The starting design was a nanobody (VHH) modelled against a DUF4258 domain-containing protein from Pseudonocardiaceae. All structures and binding outcomes described here came from prediction, with no experimental measurement.

Target sequence: MQVIYSGHAKRRMRQRGITDSDVRACLGNPQLRIVSGESTVYQGGVGSRTLKVMVASDRDTDAMKFVITTVWRGDDDDD

Starting nanobody: QVQLVETGGGLVQAGGSLRLSCAASGNTFGISLIGWFRQAPGKQRELVAAITEDGSTSYADSVKGRFTISRDNTKGSVYLQMNSLKPEDTAVYYCAAFRLLPGGRLDYYWGRGTQVTVSS

Modelled complex:
Amino acid sequence: MQVIYSGHAKRRMRQRGITDSDVRACLGNPQLRIVSGESTVYQGGVGSRTLKVMVASDRDTDAMKFVITTVWRGDDDDD
Amino acid sequence: QVQLVETGGGLVQAGGSLRLSCAASGNTFGISLIGWFRQAPGKQRELVAAITEDGSTSYADSVKGRFTISRDNTKGSVYLQMNSLKPEDTAVYYCAAFRLLPGGRLDYYWGRGTQVTVSS
Repeated sequence: MQVIYSGHAKRRMRQRGITDSDVRACLGNPQLRIVSGESTVYQGGVGSRTLKVMVASDRDTDAMKFVITTVWRGDDDDD
Repeated sequence: QVQLVETGGGLVQAGGSLRLSCAASGNTFGISLIGWFRQAPGKQRELVAAITEDGSTSYADSVKGRFTISRDNTKGSVYLQMNSLKPEDTAVYYCAAFRLLPGGRLDYYWGRGTQVTVSS
């Protein structure tokens, strides 16, 4: 699974202490997948927390994931 | 609003090359990601190549080594150089741009597409 991060996503990951490994764990074994327009929000367990990952133009069969932003569930997600 | 116009499609022999252009106009500030997508008859639309705001690129496995995405930051144009074309590359190719707006809203902009036909 190939993952690409927007510059915005990279900045938010630094600010929020989210790693590439955290995002890949969420995307590889999601608890929820919610389609909203041209984006999809994945929610998945990472350790004792839940991560939300927003992916642009997601098709379930796509080989490539374009991460627009990511946030821990329960944290402020004002992007 | 962002408007995207694809050009450069056409008919080409297998093994040939084409260069697609995506001209972006309007308010292009803050575009997070621009990608090329394609849809062949009877198939789902698939991502081909993408370039992020920081210049990182990615490719679908089926085109890796043959296609190159690039961006002219001064013009806001994005290009797809397609080499060693195969009949299975035949599709309508779309340019798409994505912007994250304040308040968390995600805006999407799609071009009308350009036909690429690769004959054997």

Residues are numbered sequentially along each chain, not by an antibody scheme. The nanobody's CDR2 sat at the start of a target helix, where its Glu53 and Asp54 formed salt bridges with target Arg11 and Lys10, respectively. Binder Leu33, Leu47 and Ala50 gathered around target Phe66 on the neighbouring strands. In CDR3, Phe98 rested on target Ala56, Leu100 and Leu106 met target Ile68, and Tyr108 hydrogen-bonded to the backbone of target Glu38 and Ser39.

## Trial 1: F98H

F98H, in CDR3, gave a poorer predicted binder than the starting design and was dropped. Phe98 had lain against target Ala56, whereas the histidine variant could not be placed reliably on the target. A smaller, more polar ring may have suited this nonpolar spot less well.

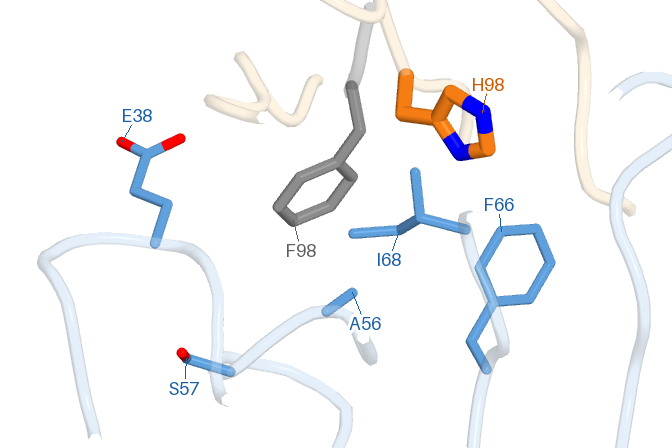
F98H near target Ala56, Ser57 and Phe66, with the old side chain in gray, the new one in orange and target residues in blue. Here and below, any dashes link polar atoms that lie close in one sampled model; some don't hold up in repeat predictions, and the text doesn't count them.

## Trial 2: L100N

L100N left predicted binding about level with the starting design and was not kept. Leu100 of CDR3 had touched target His8, Ile68 and Asp79, while asparagine kept only Ile68. The leucine's wider contact therefore seemed dispensable.

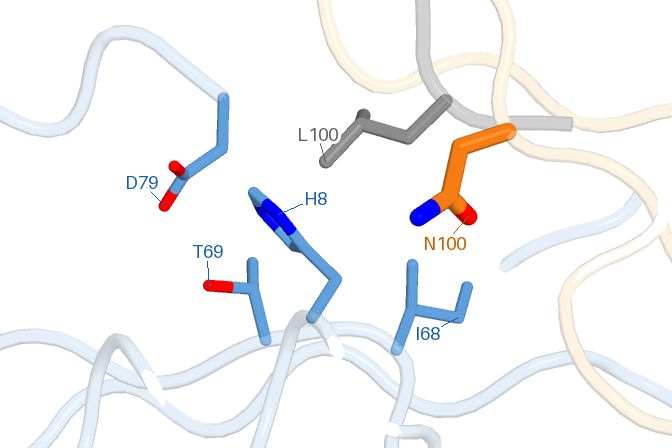
L100N with target His8, Ile68, Thr69 and Asp79.

## Trial 3: L106M

With L106M in CDR3, the nanobody was about as likely to bind, by the model, and the starting design stayed in place. Methionine kept the leucine's contact with target Ile68 and also reached Ala56 and Phe66. A flexible hydrophobic side chain apparently fitted here, although its extra reach brought no benefit.

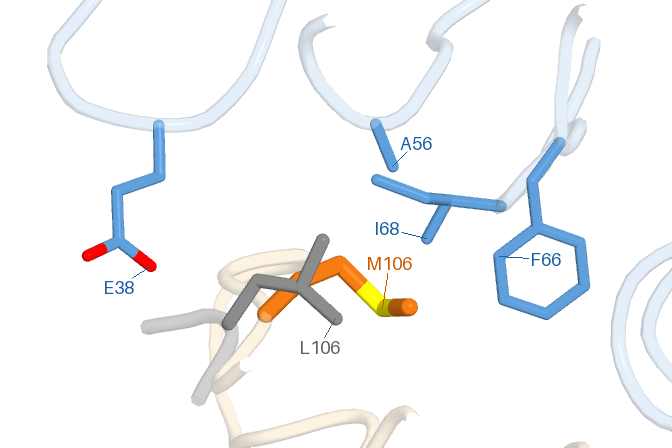
L106M with target Ala56, Phe66 and Ile68, the old binder laid onto the new pose.

## Trial 4: F98W and Y108E

The CDR3 pair F98W and Y108E produced a far better predicted binder, which became the best design so far. Trp98 kept the contact with target Ala56, extended to Glu38 and Ser57, and hydrogen-bonded to Ser39, as an indole can and a phenyl ring cannot. Glu108 preserved the tyrosine's bonds to the backbone of target Glu38 and Ser39 and added a further bond to Ser39.

The pose also shifted, bringing binder Ser32, Glu53 and Asp54 against target Ile68, Ser6 and Gly7, respectively. Better anchoring around target Ser39 was a plausible cause of the gain, but neither mutation could be credited alone.

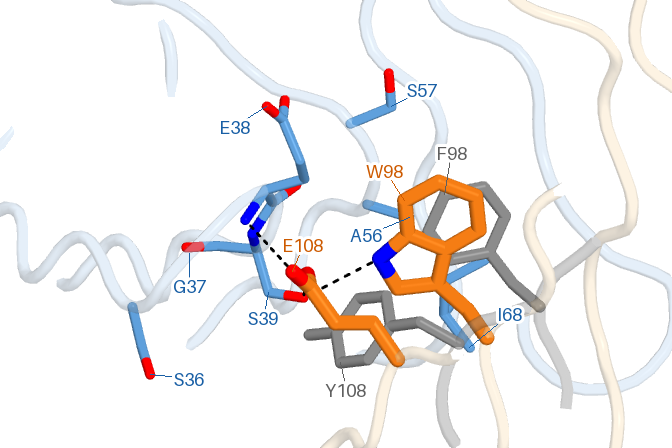
F98W and Y108E with target Gly37, Glu38, Ser39, Ala56 and Ser57.

## Trial 5: D54E and G103P

Combining D54E in CDR2 with G103P in CDR3 made binding far less likely, by the model, and both were discarded. Glu54 still touched target Gly7 and paired with Lys10, and Pro103, like the glycine, only grazed the target's acidic tail. Binder Glu53 lost contact with target Ser6, and binder Ser58 with Phe66. These modest changes did not explain so large a drop, though the longer acid or the rigid proline may have strained a loop.

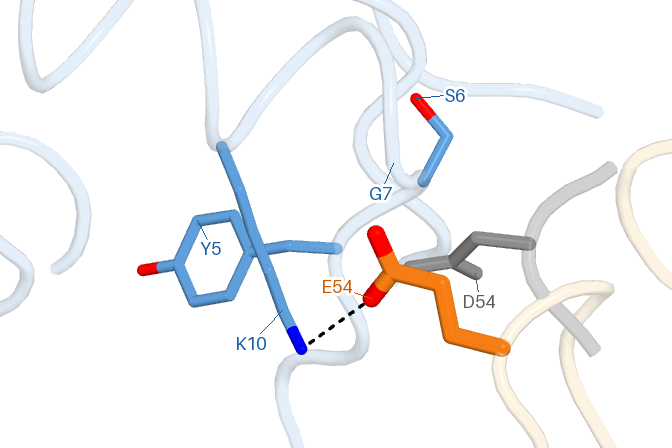
D54E with target Ser6, Gly7 and Lys10.

## Trial 6: E53D

The E53D variant was expected to be a stronger binder and became the best design so far. Asp53 kept the glutamate's hydrogen bonds to the backbone of target Gly7 and His8 but no longer leaned on Ser6. No new contact accounted for the gain. The start of a helix exposes backbone NH groups that favor a carboxylate, and the shorter acid may have met them with less loss of flexibility.

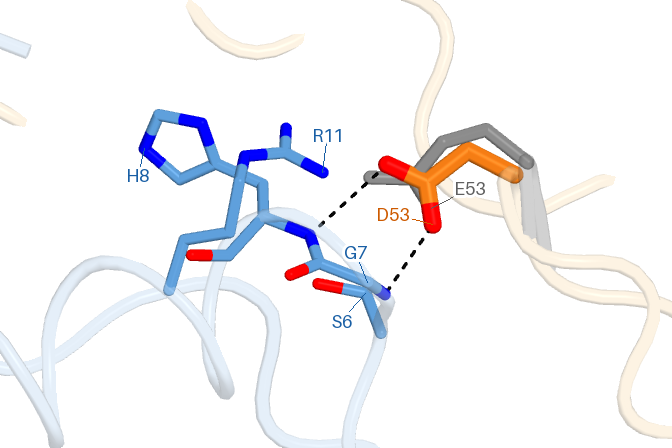
E53D with target Ser6, Gly7, His8 and Arg11.

## Trial 7: L106E

L106E yielded a much poorer predicted binder and was set aside. Leu106 had covered target Ser39, Met54 and Ile68, of which glutamate retained only Ile68. Binder Asp53 also lost its bond to the target His8 backbone, and binder Glu108 came close to the like-charged target Glu38. Putting a charge on a largely hydrophobic patch probably unsettled the wider interface.

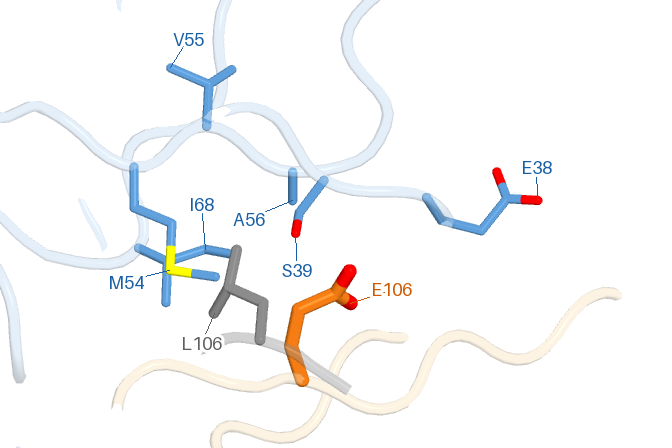
L106E with target Ser39, Met54 and Ile68.

## Trial 8: W98H and G104K

Together, W98H and G104K were expected to make a much weaker binder, so neither was retained. His98 lost the tryptophan's bond to target Ser39, bonding to Ser57 and touching Ala56, Phe66 and Ile68 in a shifted pose. Lys104 formed a salt bridge with target Asp77, which the glycine had only brushed, but also approached the positive target Lys52. Binder Arg45 lost a salt bridge with target Glu38. The result echoed the earlier histidine at position 98, although the lysine may have shared the blame.

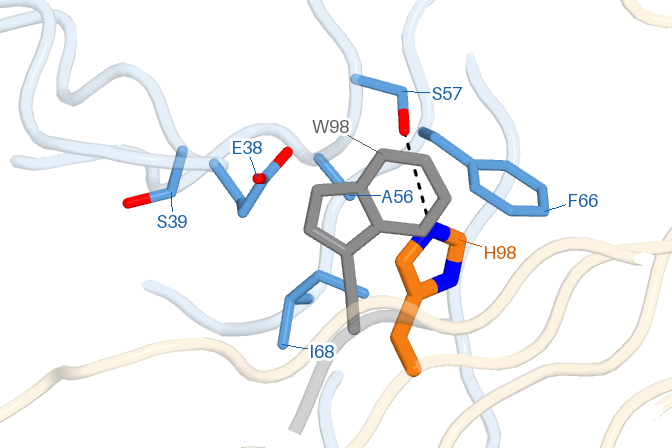
W98H with target Ser39, Ala56, Ser57, Phe66 and Ile68.

## Trial 9: L100S

L100S made the nanobody more likely to bind, by the model, and was carried forward in the best design so far. Leucine had rested against target His8, Ile68, Thr69 and Asp79. Serine gave up Ile68 but hydrogen-bonded to His8 and Asp79. Binder Trp98 now reached target Ile68, which binder Ser32 left, and binder Asp53 gained a salt bridge with Arg11. Since asparagine had brought no gain in an earlier background, the small size and placement of the hydroxyl probably mattered more than polarity alone.

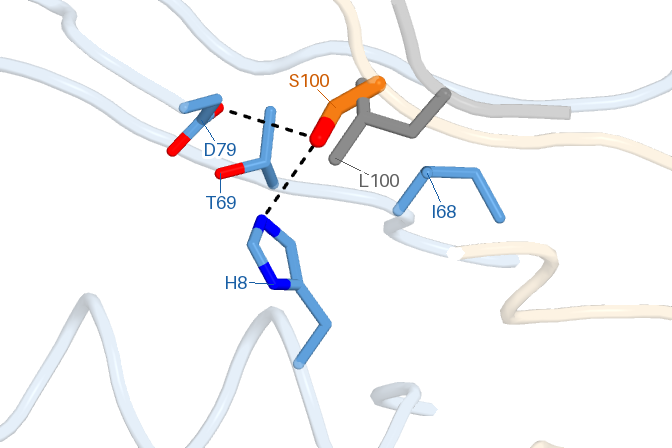
L100S with target His8, Ile68, Thr69 and Asp79.

## Trial 10: T52E and L106F

A far poorer predicted binder resulted from T52E with L106F, and the pair was dropped. Thr52 of CDR2 had sat against target Ser6, and Leu106 against Met54 and Ile68. The variant had no dependable pose, so the effect of an added charge could not be separated from that of a bulkier ring.

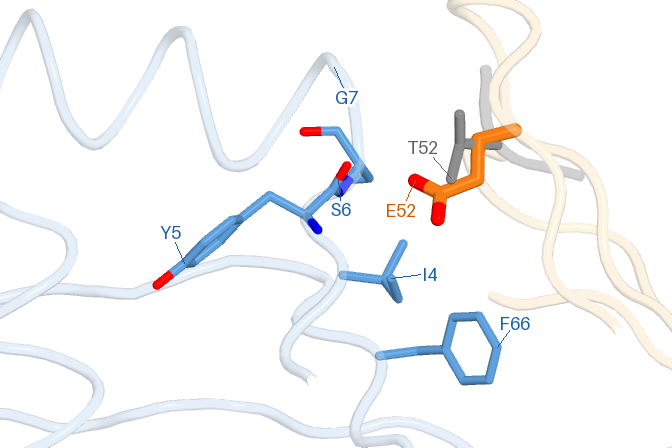
T52E with target Tyr5, Ser6 and Gly7, the variant laid onto the earlier design's pose.

## Trial 11: L33R

L33R, in CDR1, left the nanobody far less likely to bind, by the model, and was not adopted. Leu33 had lain on target Phe66 and Ile68, and with arginine the model found no convincing arrangement. A long, charged side chain was probably hard to bury against these hydrophobic residues.

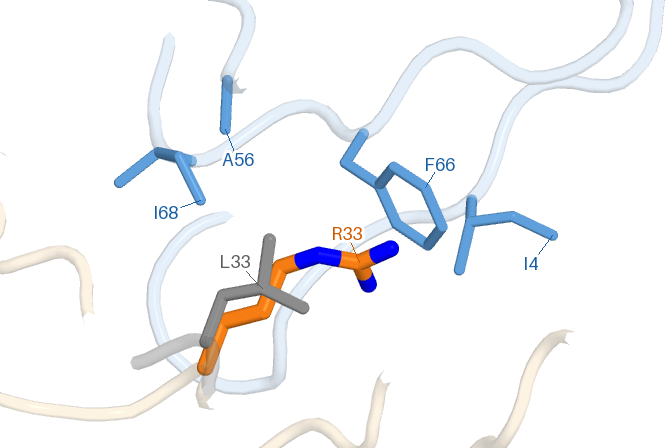
L33R with target Phe66 and Ile68, the variant laid onto the earlier design's pose.

## Trial 12: S100L and E108Y

S100L and E108Y, which restored the starting residues, gave a poorer predicted binder and were not kept. Leu100 touched target His8 and Ile68 without the serine's hydrogen bonds. Tyr108 lay on target Gly37 and Glu38 but lacked the glutamate's bonds to Glu38 and Ser39. Binder Asp53 lost its salt bridge with target Arg11, and binder Trp98 traded its bond to Ser39 for one to the Glu38 backbone. The thinner polar network likely explained the decline, though each mutation's share was unknown.

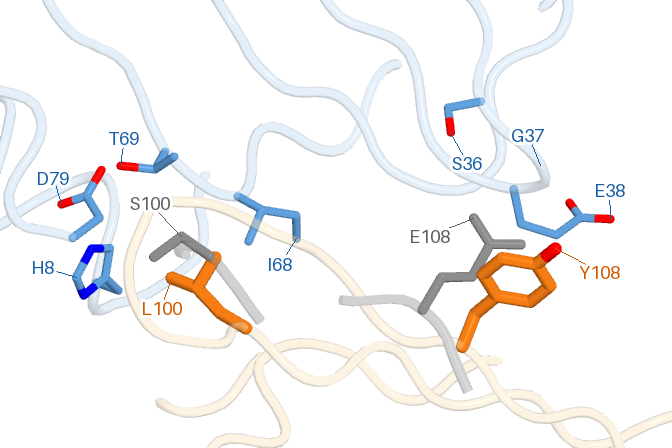
S100L and E108Y with target His8, Gly37, Glu38, Ile68 and Asp79.

## Trial 13: D54Y

The D54Y variant was expected to be a weaker binder, leaving the best design so far unchanged. Tyrosine spread over target Ser6, Gly7 and Lys10 and hydrogen-bonded to Lys10 and the Tyr5 backbone. It could not reproduce the aspartate's salt bridge with Lys10, and the broader contact apparently did not compensate.

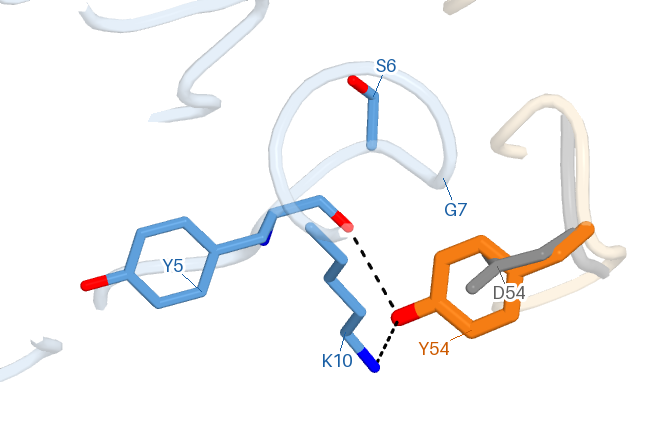
D54Y with target Tyr5, Ser6, Gly7 and Lys10.

## Trial 14: D53T

By the model, D53T was far less likely to bind, and it was discarded. Asp53 had engaged both the backbone of target Gly7 and His8 and the charge of Arg11, whereas the threonine variant settled into no reliable pose. A neutral, branched side chain probably could not fill both roles.

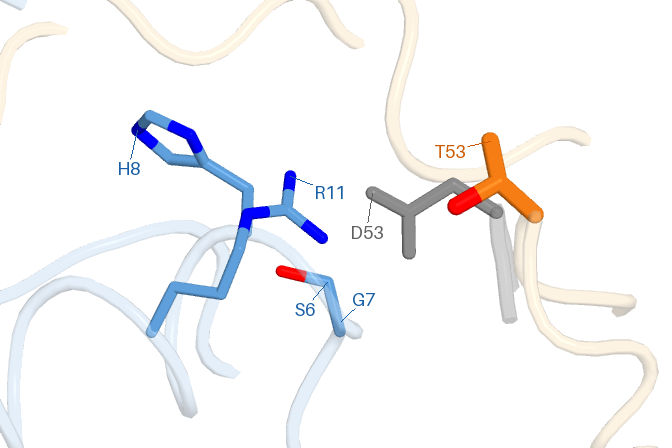
D53T with target Gly7, His8 and Arg11, the variant laid onto the earlier design's pose.

## Trial 15: S32M and L106Y

Pairing S32M in CDR1 with L106Y gave a poorer predicted binder, and neither was carried forward. Met32 pressed on target His8 and Ile68, which serine had only skimmed, and Tyr106 added target Ser39 to the leucine's Met54 and Ile68. Meanwhile, binder Ser100 lost its bond to target His8 and its contact with Thr69. Added bulk at either position may have displaced it.

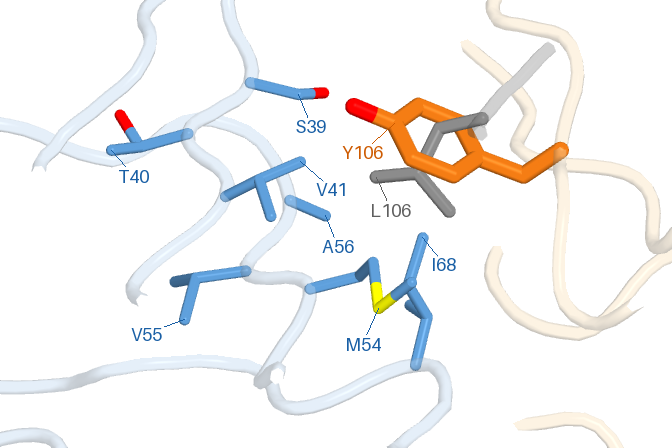
L106Y with target Ser39, Met54 and Ile68.

## Trial 16: T52D

T52D was expected to be a much weaker binder and was dropped. Thr52 had rested on target Ser6, but aspartate made only glancing contact with Ser6 and Gly7. A new contact between binder Gln44 and target Arg59 did not offset the change. Lost packing, together with another negative charge beside binder Asp53 and Asp54, may have been responsible.

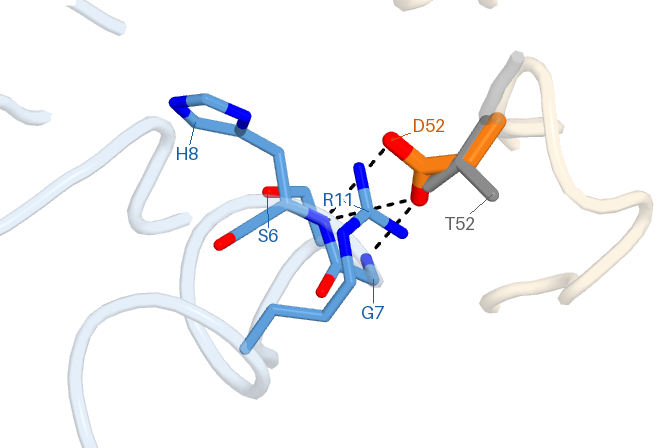
T52D with target Ser6, Gly7, His8 and Arg11, the old binder laid onto the new pose.

## Trial 17: T52I and D54N

T52I with D54N made a far poorer predicted binder, so the best design so far stood. The mutations enlarged the side chain facing target Ser6 and removed the charge that had paired with Lys10. No trustworthy pose emerged, and either change could have been the cause.

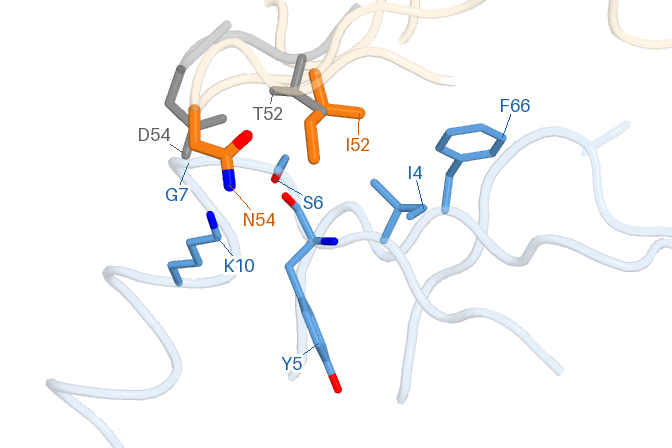
T52I and D54N with target Ser6, Gly7 and Lys10, the variant laid onto the earlier design's pose.

## Trial 18: G103T

G103T made no appreciable difference to predicted binding and was not kept. The glycine's backbone hydrogen bond with target Asp77 disappeared, and threonine merely brushed target Lys52. That bond to the target's tail thus appeared to contribute little.

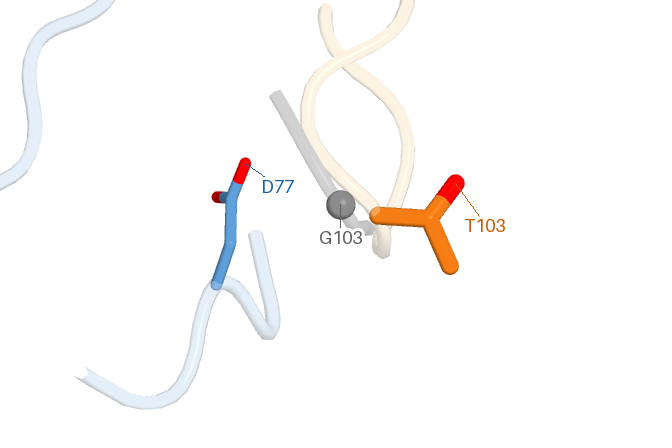
G103T with target Asp77.

## Trial 19: D53N

With D53N, the nanobody was far less likely to bind, by the model, and the mutation was discarded. Asparagine is close to aspartate in shape and can still accept hydrogen bonds, but cannot form a salt bridge with target Arg11. The variant could not be positioned with confidence, which, alongside the threonine result, pointed to a need for negative charge here.

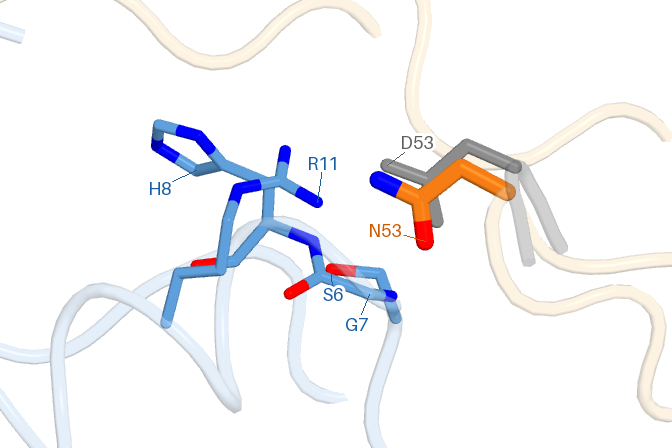
D53N with target Gly7, His8 and Arg11, the variant laid onto the earlier design's pose.

## The resulting design

The best design overall came from trial 9 and carried E53D, F98W, L100S and Y108E. It was a far better predicted binder than the starting nanobody, with a confidently modelled interface.

Final nanobody: QVQLVETGGGLVQAGGSLRLSCAASGNTFGISLIGWFRQAPGKQRELVAAITDDGSTSYADSVKGRFTISRDNTKGSVYLQMNSLKPEDTAVYYCAAWRSLPGGRLDEYWGRGTQVTVSS

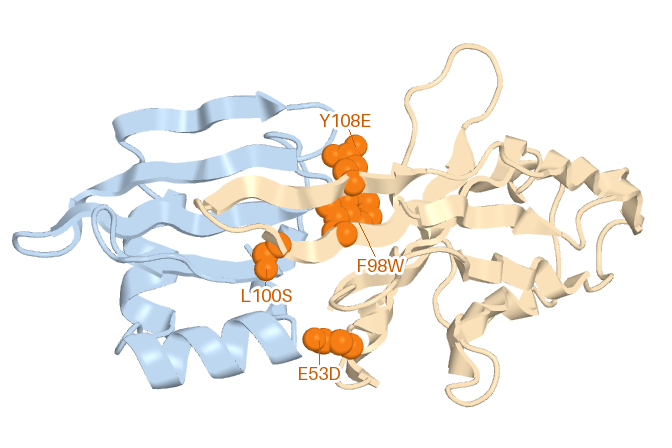
The whole final complex, with the target in pale blue, the binder in pale orange and side chains that differ from the start as orange spheres.

At the target's helix, the predictions favored a precisely placed, acidic CDR2. Binder position 53 did best as aspartate, meeting the backbone of target Gly7 and His8 and the charge of Arg11. Binder Asp54 paired with target Lys10, and no replacement tried for Thr52 matched it against target Ser6.

On the target's strands, the predictions favored moderately sized hydrophobic residues: binder Leu33 on target Phe66 and Ile68, and leucine at 106 on target Met54 and Ile68, with methionine tolerated there in the starting design. Around this patch, they favored well-placed hydrogen bonds, from binder Trp98 and Glu108, introduced together, at target Ser39, and from the small Ser100 at target His8 and Asp79.

The changes to avoid, by the model, were charges at binder positions 33 and 106, an acid at 52, loss of the acid at 53 or 54, and histidine at 98. Larger side chains that simply touched more of the target were no guarantee of better predicted binding.